# Side-chain swaps in a nanobody against ribonucleoside-diphosphate reductase

The target is a bacterial ribonucleoside-diphosphate reductase, possibly a single domain of it.

Target sequence: MHAIIYTKPNCPKCRLTDARLSMPHTTRLATDDDYTRFRAKGYQSMPVVQVYRGGTVVDEWSDLQVDSINRWNHA

Starting nanobody, numbered sequentially along the chain: QVQLQESGGGLVQPGGSLRLSCAASGSTFGLDAMGWYRQAPGKQRELVAAIFSGGSTVYADSVKGRFTISRDNAKNTVYLQMNSLKPEDTAVYYCTAENLSRRLNYWGQGTQVTVSS

Computed backbone of the complex, before any changes:
Amino acid sequence: MHAIIYTKPNCPKCRLTDARLSMPHTTRLATDDDYTRFRAKGYQSMPVVQVYRGGTVVDEWSDLQVDSINRWNHA
Amino acid sequence: QVQLQESGGGLVQPGGSLRLSCAASGSTFGLDAMGWYRQAPGKQRELVAAIFSGGSTVYADSVKGRFTISRDNAKNTVYLQMNSLKPEDTAVYYCTAENLSRRLNYWGQGTQVTVSS
Repeated sequence: MHAIIYTKPNCPKCRLTDARLSMPHTTRLATDDDYTRFRAKGYQSMPVVQVYRGGTVVDEWSDLQVDSINRWNHA
Repeated sequence: QVQLQESGGGLVQPGGSLRLSCAASGSTFGLDAMGWYRQAPGKQRELVAAIFSGGSTVYADSVKGRFTISRDNAKNTVYLQMNSLKPEDTAVYYCTAENLSRRLNYWGQGTQVTVSS
């Protein structure tokens, strides 16, 4: 399992998500294409986190989500 | 180095209230976030609430509407007002502080909260 944390510049919520998510993960600055995709899904706040099993997204959220972080730290 | 000192834990009846405090001392410049974790017996540690230096807050769903996190930046102190306490809130509560840009995390020793008849 590996997560990707999509970030923006000057994003304390992104940095705290990165600091508190204990599962294997990487961070990536969102591109304009990433923003377009995320807004089409209704996400309006950074970070956006996608959790992968192999090539399949198995969980996804936007903003700082304490319960999502806890869920994956417990898994 | 930053030292975190929790206080305010104890035994309380269901429906009661407690206020936790955590004072940071030492090299406290640049603490961008402070918060609380809890760990119940036999369970993994979970994030309860966090507050950023700019004042924004986040909470676990299980405590929303019952717990309020606040911060006194001048004193480098974070508070957790816990109302309407339930037996499931019984845990050791750990204060945390972060310098997020330098990726430095600090933990207190924990304070016991017991909610029991």

All structures and outcomes here come from computed predictions, not from measurements of binding.

## Tyr59 to Met and Arg103 to Ile

What happens when the nanobody's Tyr59, in CDR2, becomes Met and Arg103, in CDR3, becomes Ile?

The design comes out far behind the start in the prediction and has no reliable pose. Tyr59 only grazed the target's Val66, and Arg103 had no stable contact, so lost contacts do not explain the drop.

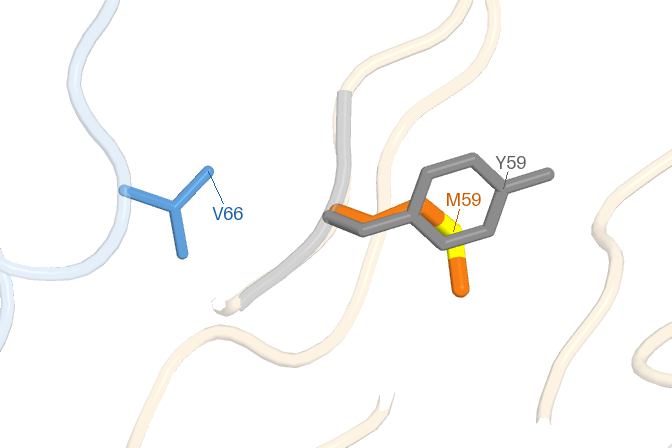
Tyr59 to Met near Val66, with the old side chain gray, the new one orange and target residues blue. Here and below, any dashes link polar atoms that lie close in one sampled model; the description keeps to bonds found in a majority of the models.

## Leu100 to Phe

How does Phe compare with Leu100 in CDR3?

Predicted binding is about the same, so Leu stays. The ring keeps leucine's contacts with the target's Arg15 and Leu16 and adds Pro12. Meanwhile the nanobody's Tyr37 loses its hydrogen bond to the target's Arg20, perhaps cancelling any gain.

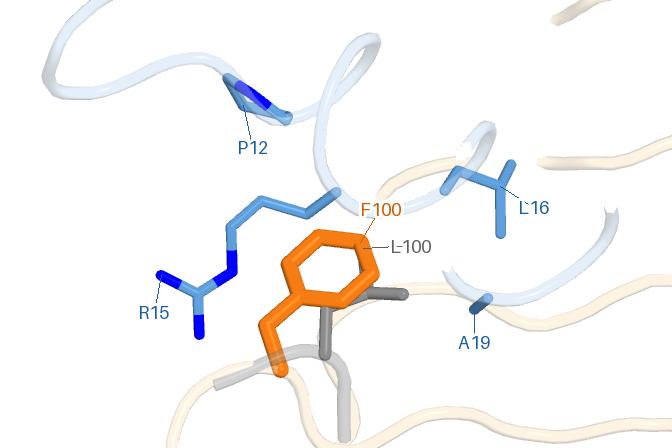
Leu100 to Phe, with the target's Pro12, Arg15, Leu16 and Ala19.

## Tyr59 to Phe and Thr96 to Ile

What if Tyr59 becomes Phe while Thr96, in CDR3, becomes Ile?

The prediction hardly moves, and neither swap is kept. Both remove a hydroxyl, but before and after, position 59 merely brushes the target's Val66 and position 96 its Arg20.

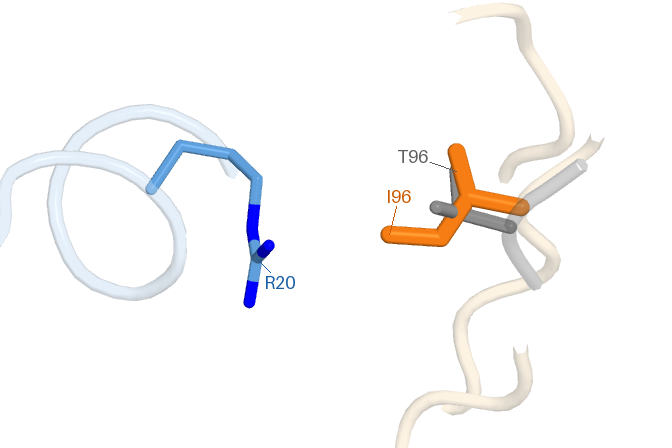
Thr96 to Ile beside the target's Arg20.

## Ala33 to Gly and Tyr59 to Val

How does the nanobody fare with Ala33, in CDR1, swapped to Gly and Tyr59 to Val?

It is far less likely to bind, by the model, which finds no convincing pose. Neither original residue had much contact with the target. Glycine's flexibility or the missing ring might unsettle the nanobody itself, but their effects cannot be separated.

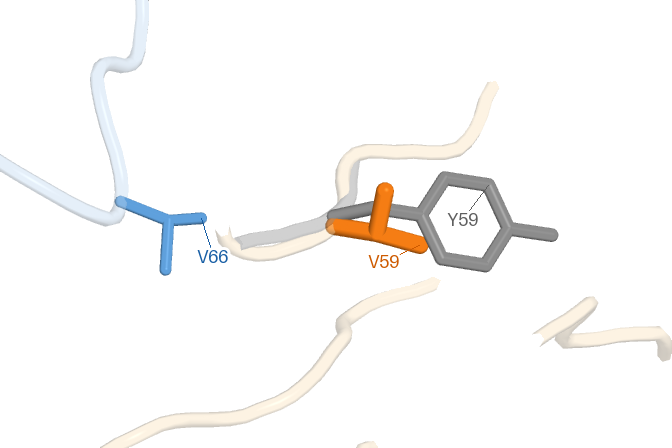
Tyr59 to Val near the target's Val66.

## Glu98 to Ser

What does swapping Glu98 to Ser in CDR3 do?

It is predicted to improve binding, giving a new best design so far. Glutamate lay against the target's Arg20 and formed a salt bridge with it. Serine makes a hydrogen bond instead, and the nanobody's Asn105 gains another to the same arginine. A smaller polar side chain may leave room for both partners.

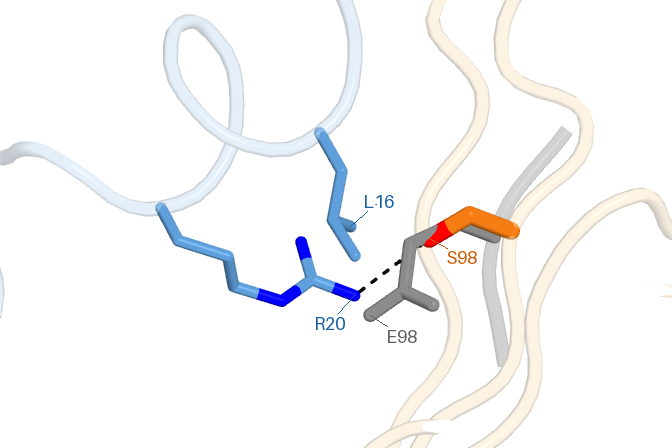
Glu98 to Ser, with the target's Leu16 and Arg20.

## Val58 to Asp and Ser98 to Asp

What follows when Val58, in CDR2, and Ser98 both become Asp?

The design is expected to be a much weaker binder, so both swaps are dropped. Asp58 keeps valine's contacts with the target's Leu64 and Val66 and hydrogen-bonds to the Val66 backbone. Asp98 restores a salt bridge to the target's Arg20, but the nanobody's Asn105 loses its bond there. Either that loss or a charge placed against nonpolar residues could be costly.

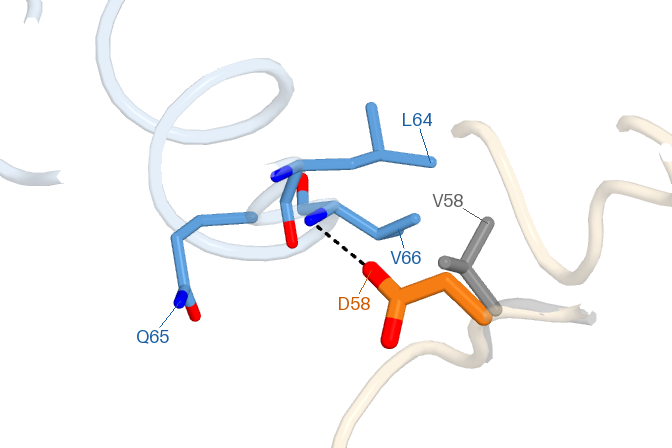
Val58 to Asp, with the target's Leu64, Gln65 and Val66.

## Phe52 to Leu and Tyr59 to Phe

Where do two CDR2 swaps, Phe52 to Leu and Tyr59 to Phe, leave the design?

It comes out ahead in the prediction, and both are carried forward. Leu52 still rests against the target's Pro12, Lys13 and Leu16 but no longer reaches Leu64. Position 59 still only skims the target's Val66. The contacts offer no clear reason for the gain, and neither swap can take sole credit.

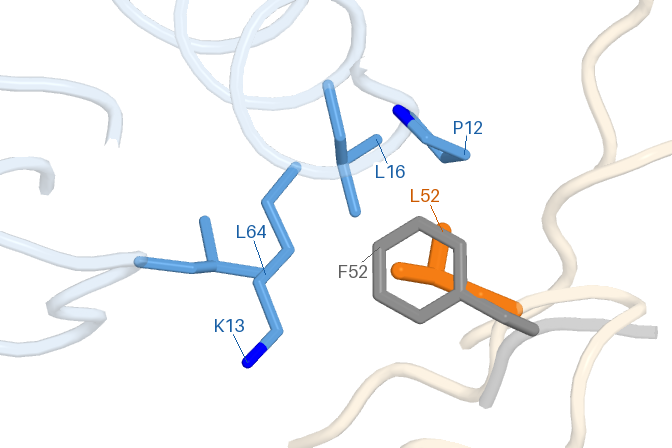
Phe52 to Leu, with the target's Pro12, Lys13, Leu16 and Leu64.

## Leu100 to Ile

What is the effect of swapping Leu100 to its isomer, Ile?

The nanobody is predicted to bind far more weakly, and Leu remains. Both touch the target's Arg15 and Leu16, so the contacts leave this unexplained. Isoleucine branches closer to the backbone than Leu or Phe, which may suit the loop poorly.

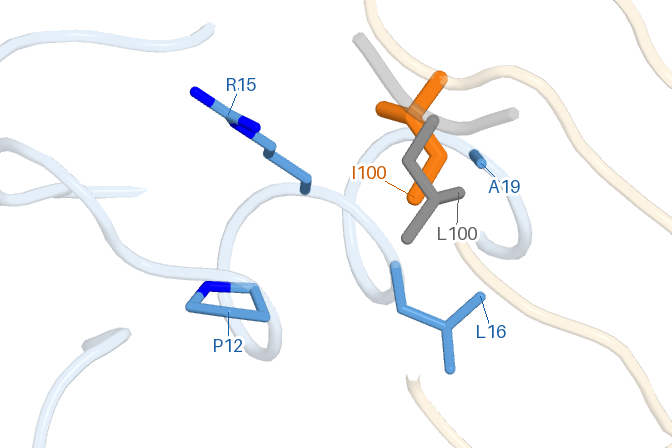
Leu100 to Ile, with the target's Pro12, Arg15, Leu16 and Ala19.

## Leu100 to Ser

And if Leu100 becomes Ser?

This swap is predicted to impair binding and is set aside. Serine keeps contact with the target's Arg15 but loses Leu16. Elsewhere, the nanobody's Ala33 meets that leucine, Thr96 hydrogen-bonds to the target's Arg20, and Arg103 forms a salt bridge with its Asp18. These additions apparently cannot replace the nonpolar packing at position 100.

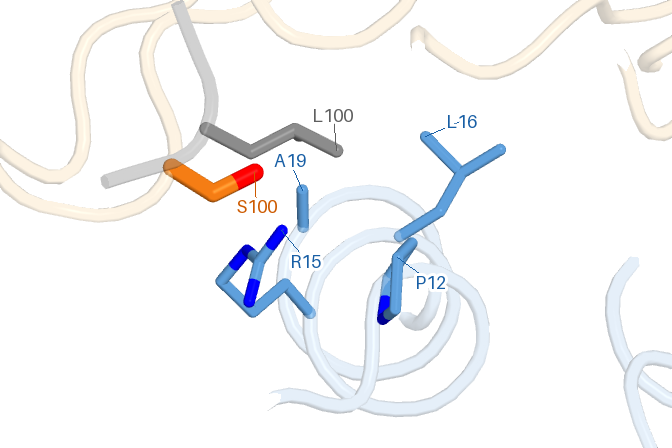
Leu100 to Ser, with the target's Pro12, Arg15, Leu16 and Ala19.

## Thr96 to Ile

What does Thr96 to Ile do as a single swap?

The design is predicted to bind more tightly and becomes the best design so far. Threonine hardly reached the target's Arg20, whereas isoleucine packs against it, plausibly along its hydrocarbon stem. The nanobody's framework Leu47 joins that packing, and Arg103 gains a salt bridge to the target's Asp18. Ile96 with Phe59 made no difference earlier, so the benefit may depend on Ser98 or Leu52.

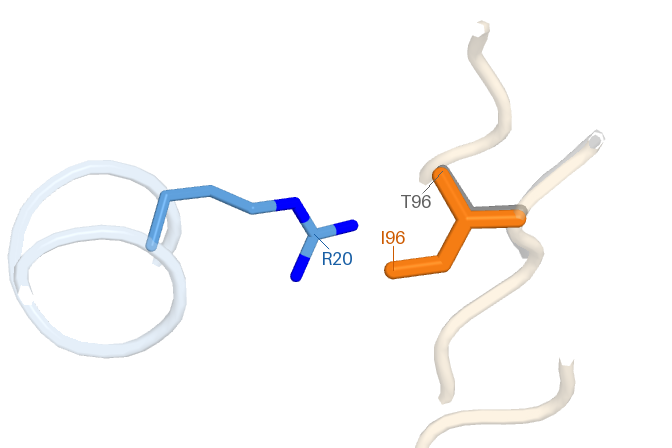
Thr96 to Ile beside the target's Arg20.

## Ser98 to Ala

What happens when Ser98 becomes Ala?

The design falls far behind in the prediction, so Ser stays. Removing the hydroxyl removes the hydrogen bond to the target's Arg20, and alanine makes no lasting contact. Small size alone does not seem to be enough here.

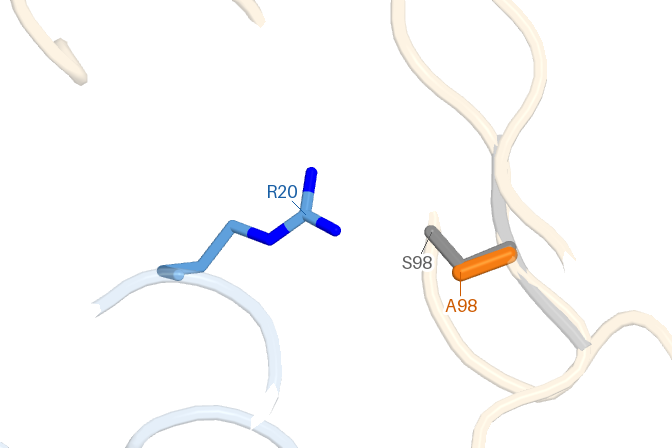
Ser98 to Ala beside the target's Arg20.

## Ile96 to Met and Leu100 to Ser

How do Ile96 to Met and Leu100 to Ser fare together?

By the model, this design is much less likely to bind, and it is discarded. Ile96 lay against the target's Arg20, and Leu100 against its Arg15 and Leu16, but now no trustworthy pose emerges. Ser100 was already unfavorable alone, and Met96's share is unknown.

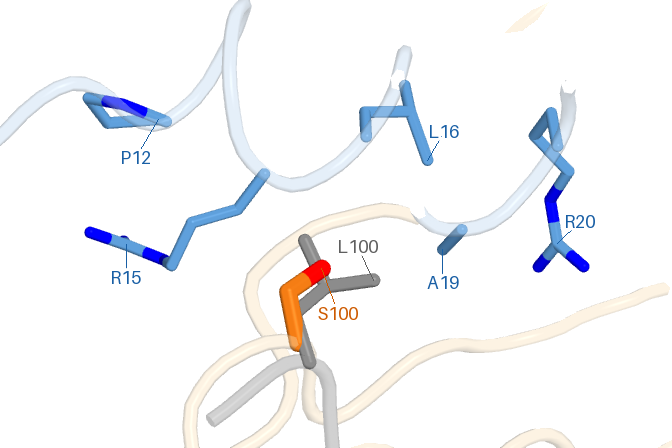
Leu100 to Ser, with the target's Pro12, Arg15, Leu16, Ala19 and Arg20.

## Ala33 to Tyr

What comes of swapping Ala33 to Tyr in CDR1?

A much weaker binder is expected, and Ala is retained. Tyrosine presses on the target's Leu16 and Arg20, which alanine only grazed. However, the nanobody's Leu47 and Ile96 both lose their packing on that arginine, suggesting that the ring disrupts a better arrangement.

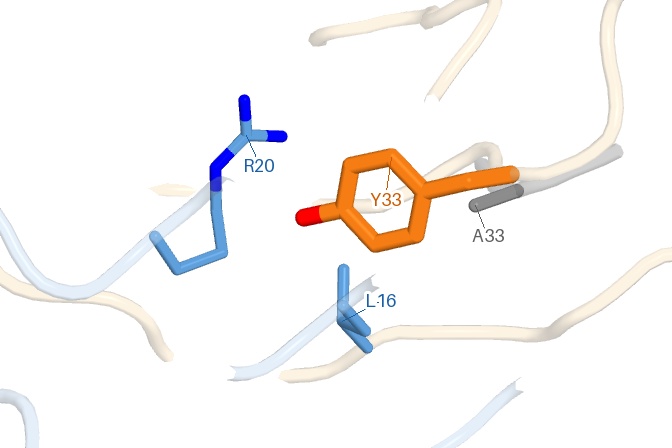
Ala33 to Tyr, with the target's Leu16 and Arg20.

## Phe59 to Lys and Leu100 to Ile

What if Phe59 becomes Lys and Leu100 becomes Ile?

The pair is predicted to impair binding severely, and neither is kept. Position 59 still just brushes the target's Val66, and position 100 still meets its Arg15 and Leu16. Ile100 alone caused a large drop earlier, so this says little about lysine.

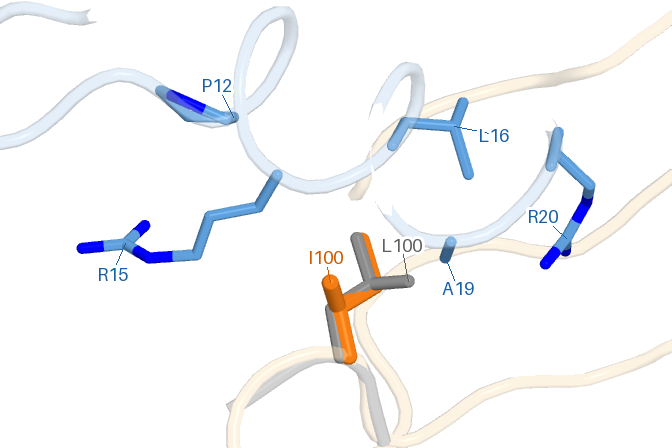
Leu100 to Ile, with the target's Pro12, Arg15, Leu16, Ala19 and Arg20.

## Ala50 to Leu

How does Leu compare with Ala50 in CDR2?

It comes out far behind in the prediction, so Ala stays. Leucine packs against the target's Leu16, which alanine scarcely reached. The nanobody's Ala33 also gains contact with that residue, and Leu47 with the target's Ile69. Added contacts do not explain a loss, though the extra bulk may strain the fit.

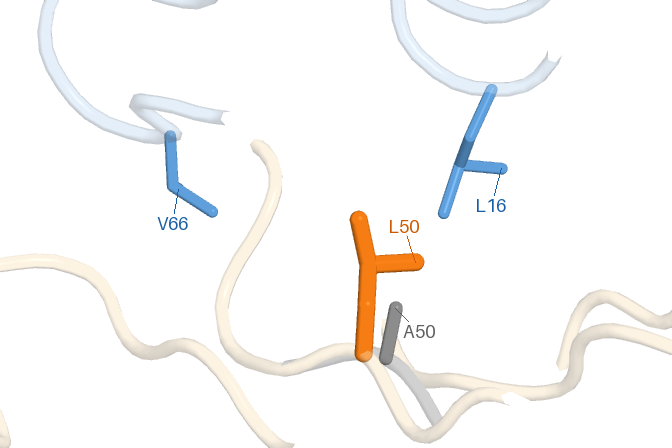
Ala50 to Leu, with the target's Leu16 and Val66.

## Val58 to Asp

What does Val58 to Asp do by itself?

The nanobody is predicted to bind much more weakly, with no dependable pose, so Val remains. Valine sat against the target's Leu64 and Val66, a nonpolar patch that probably cannot repay the cost of stripping water from a carboxylate. This swap may also account for the earlier result with two aspartates.

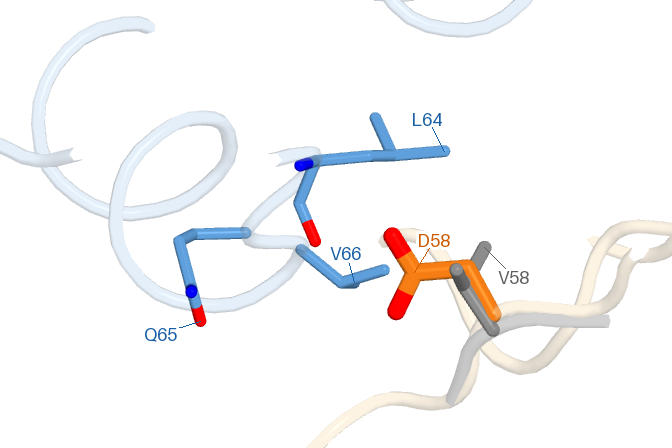
Val58 to Asp laid onto the earlier design's pose, with the target's Leu64, Gln65 and Val66.

## What this target wants from a binder

The best design overall carries Phe52 to Leu, Tyr59 to Phe, Thr96 to Ile and Glu98 to Ser. It comes out far ahead of the start in the prediction, with a confidently modelled interface.

Its sequence: QVQLQESGGGLVQPGGSLRLSCAASGSTFGLDAMGWYRQAPGKQRELVAAILSGGSTVFADSVKGRFTISRDNAKNTVYLQMNSLKPEDTAVYYCIASNLSRRLNYWGQGTQVTVSS

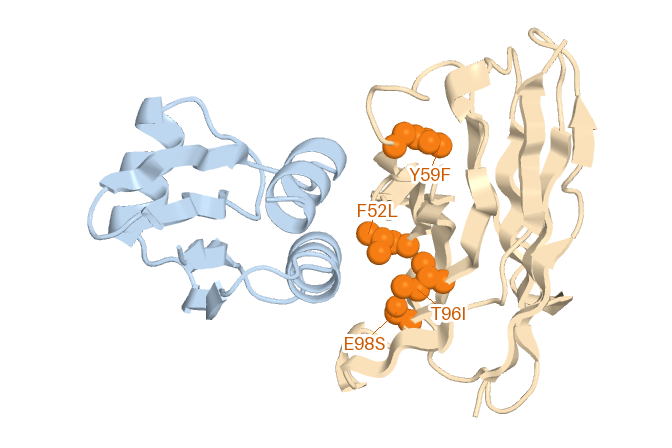
The whole final complex, with the target pale blue, the nanobody pale orange and side chains that differ from the start as orange spheres.

Around the target's Arg20, the predictions favor packing combined with neutral hydrogen bonding. The nanobody's Tyr37, Leu47 and Ile96 supply the packing, and Ser98 and Asn105 the bonds.

On the neighboring surface they favor nonpolar side chains: Leu52 against the target's Pro12 and Leu16, Val58 against its Leu64 and Val66, and Leu100 against its Arg15 and Leu16. Phe also looked acceptable at position 100.

The nanobody's Arg103 adds a salt bridge to the target's Asp18. Its framework residues Gln44, Arg45, Leu47 and Asp61 meet the target's helix spanning Val66 to His74, though none was varied.

The predictions argue against bulk at nanobody positions 33 and 50, Asp at 58, Ala or Glu in place of Ser98, and Ile or Ser at 100. Keeping a ring at 59 looks prudent, although it was only ever removed alongside another swap.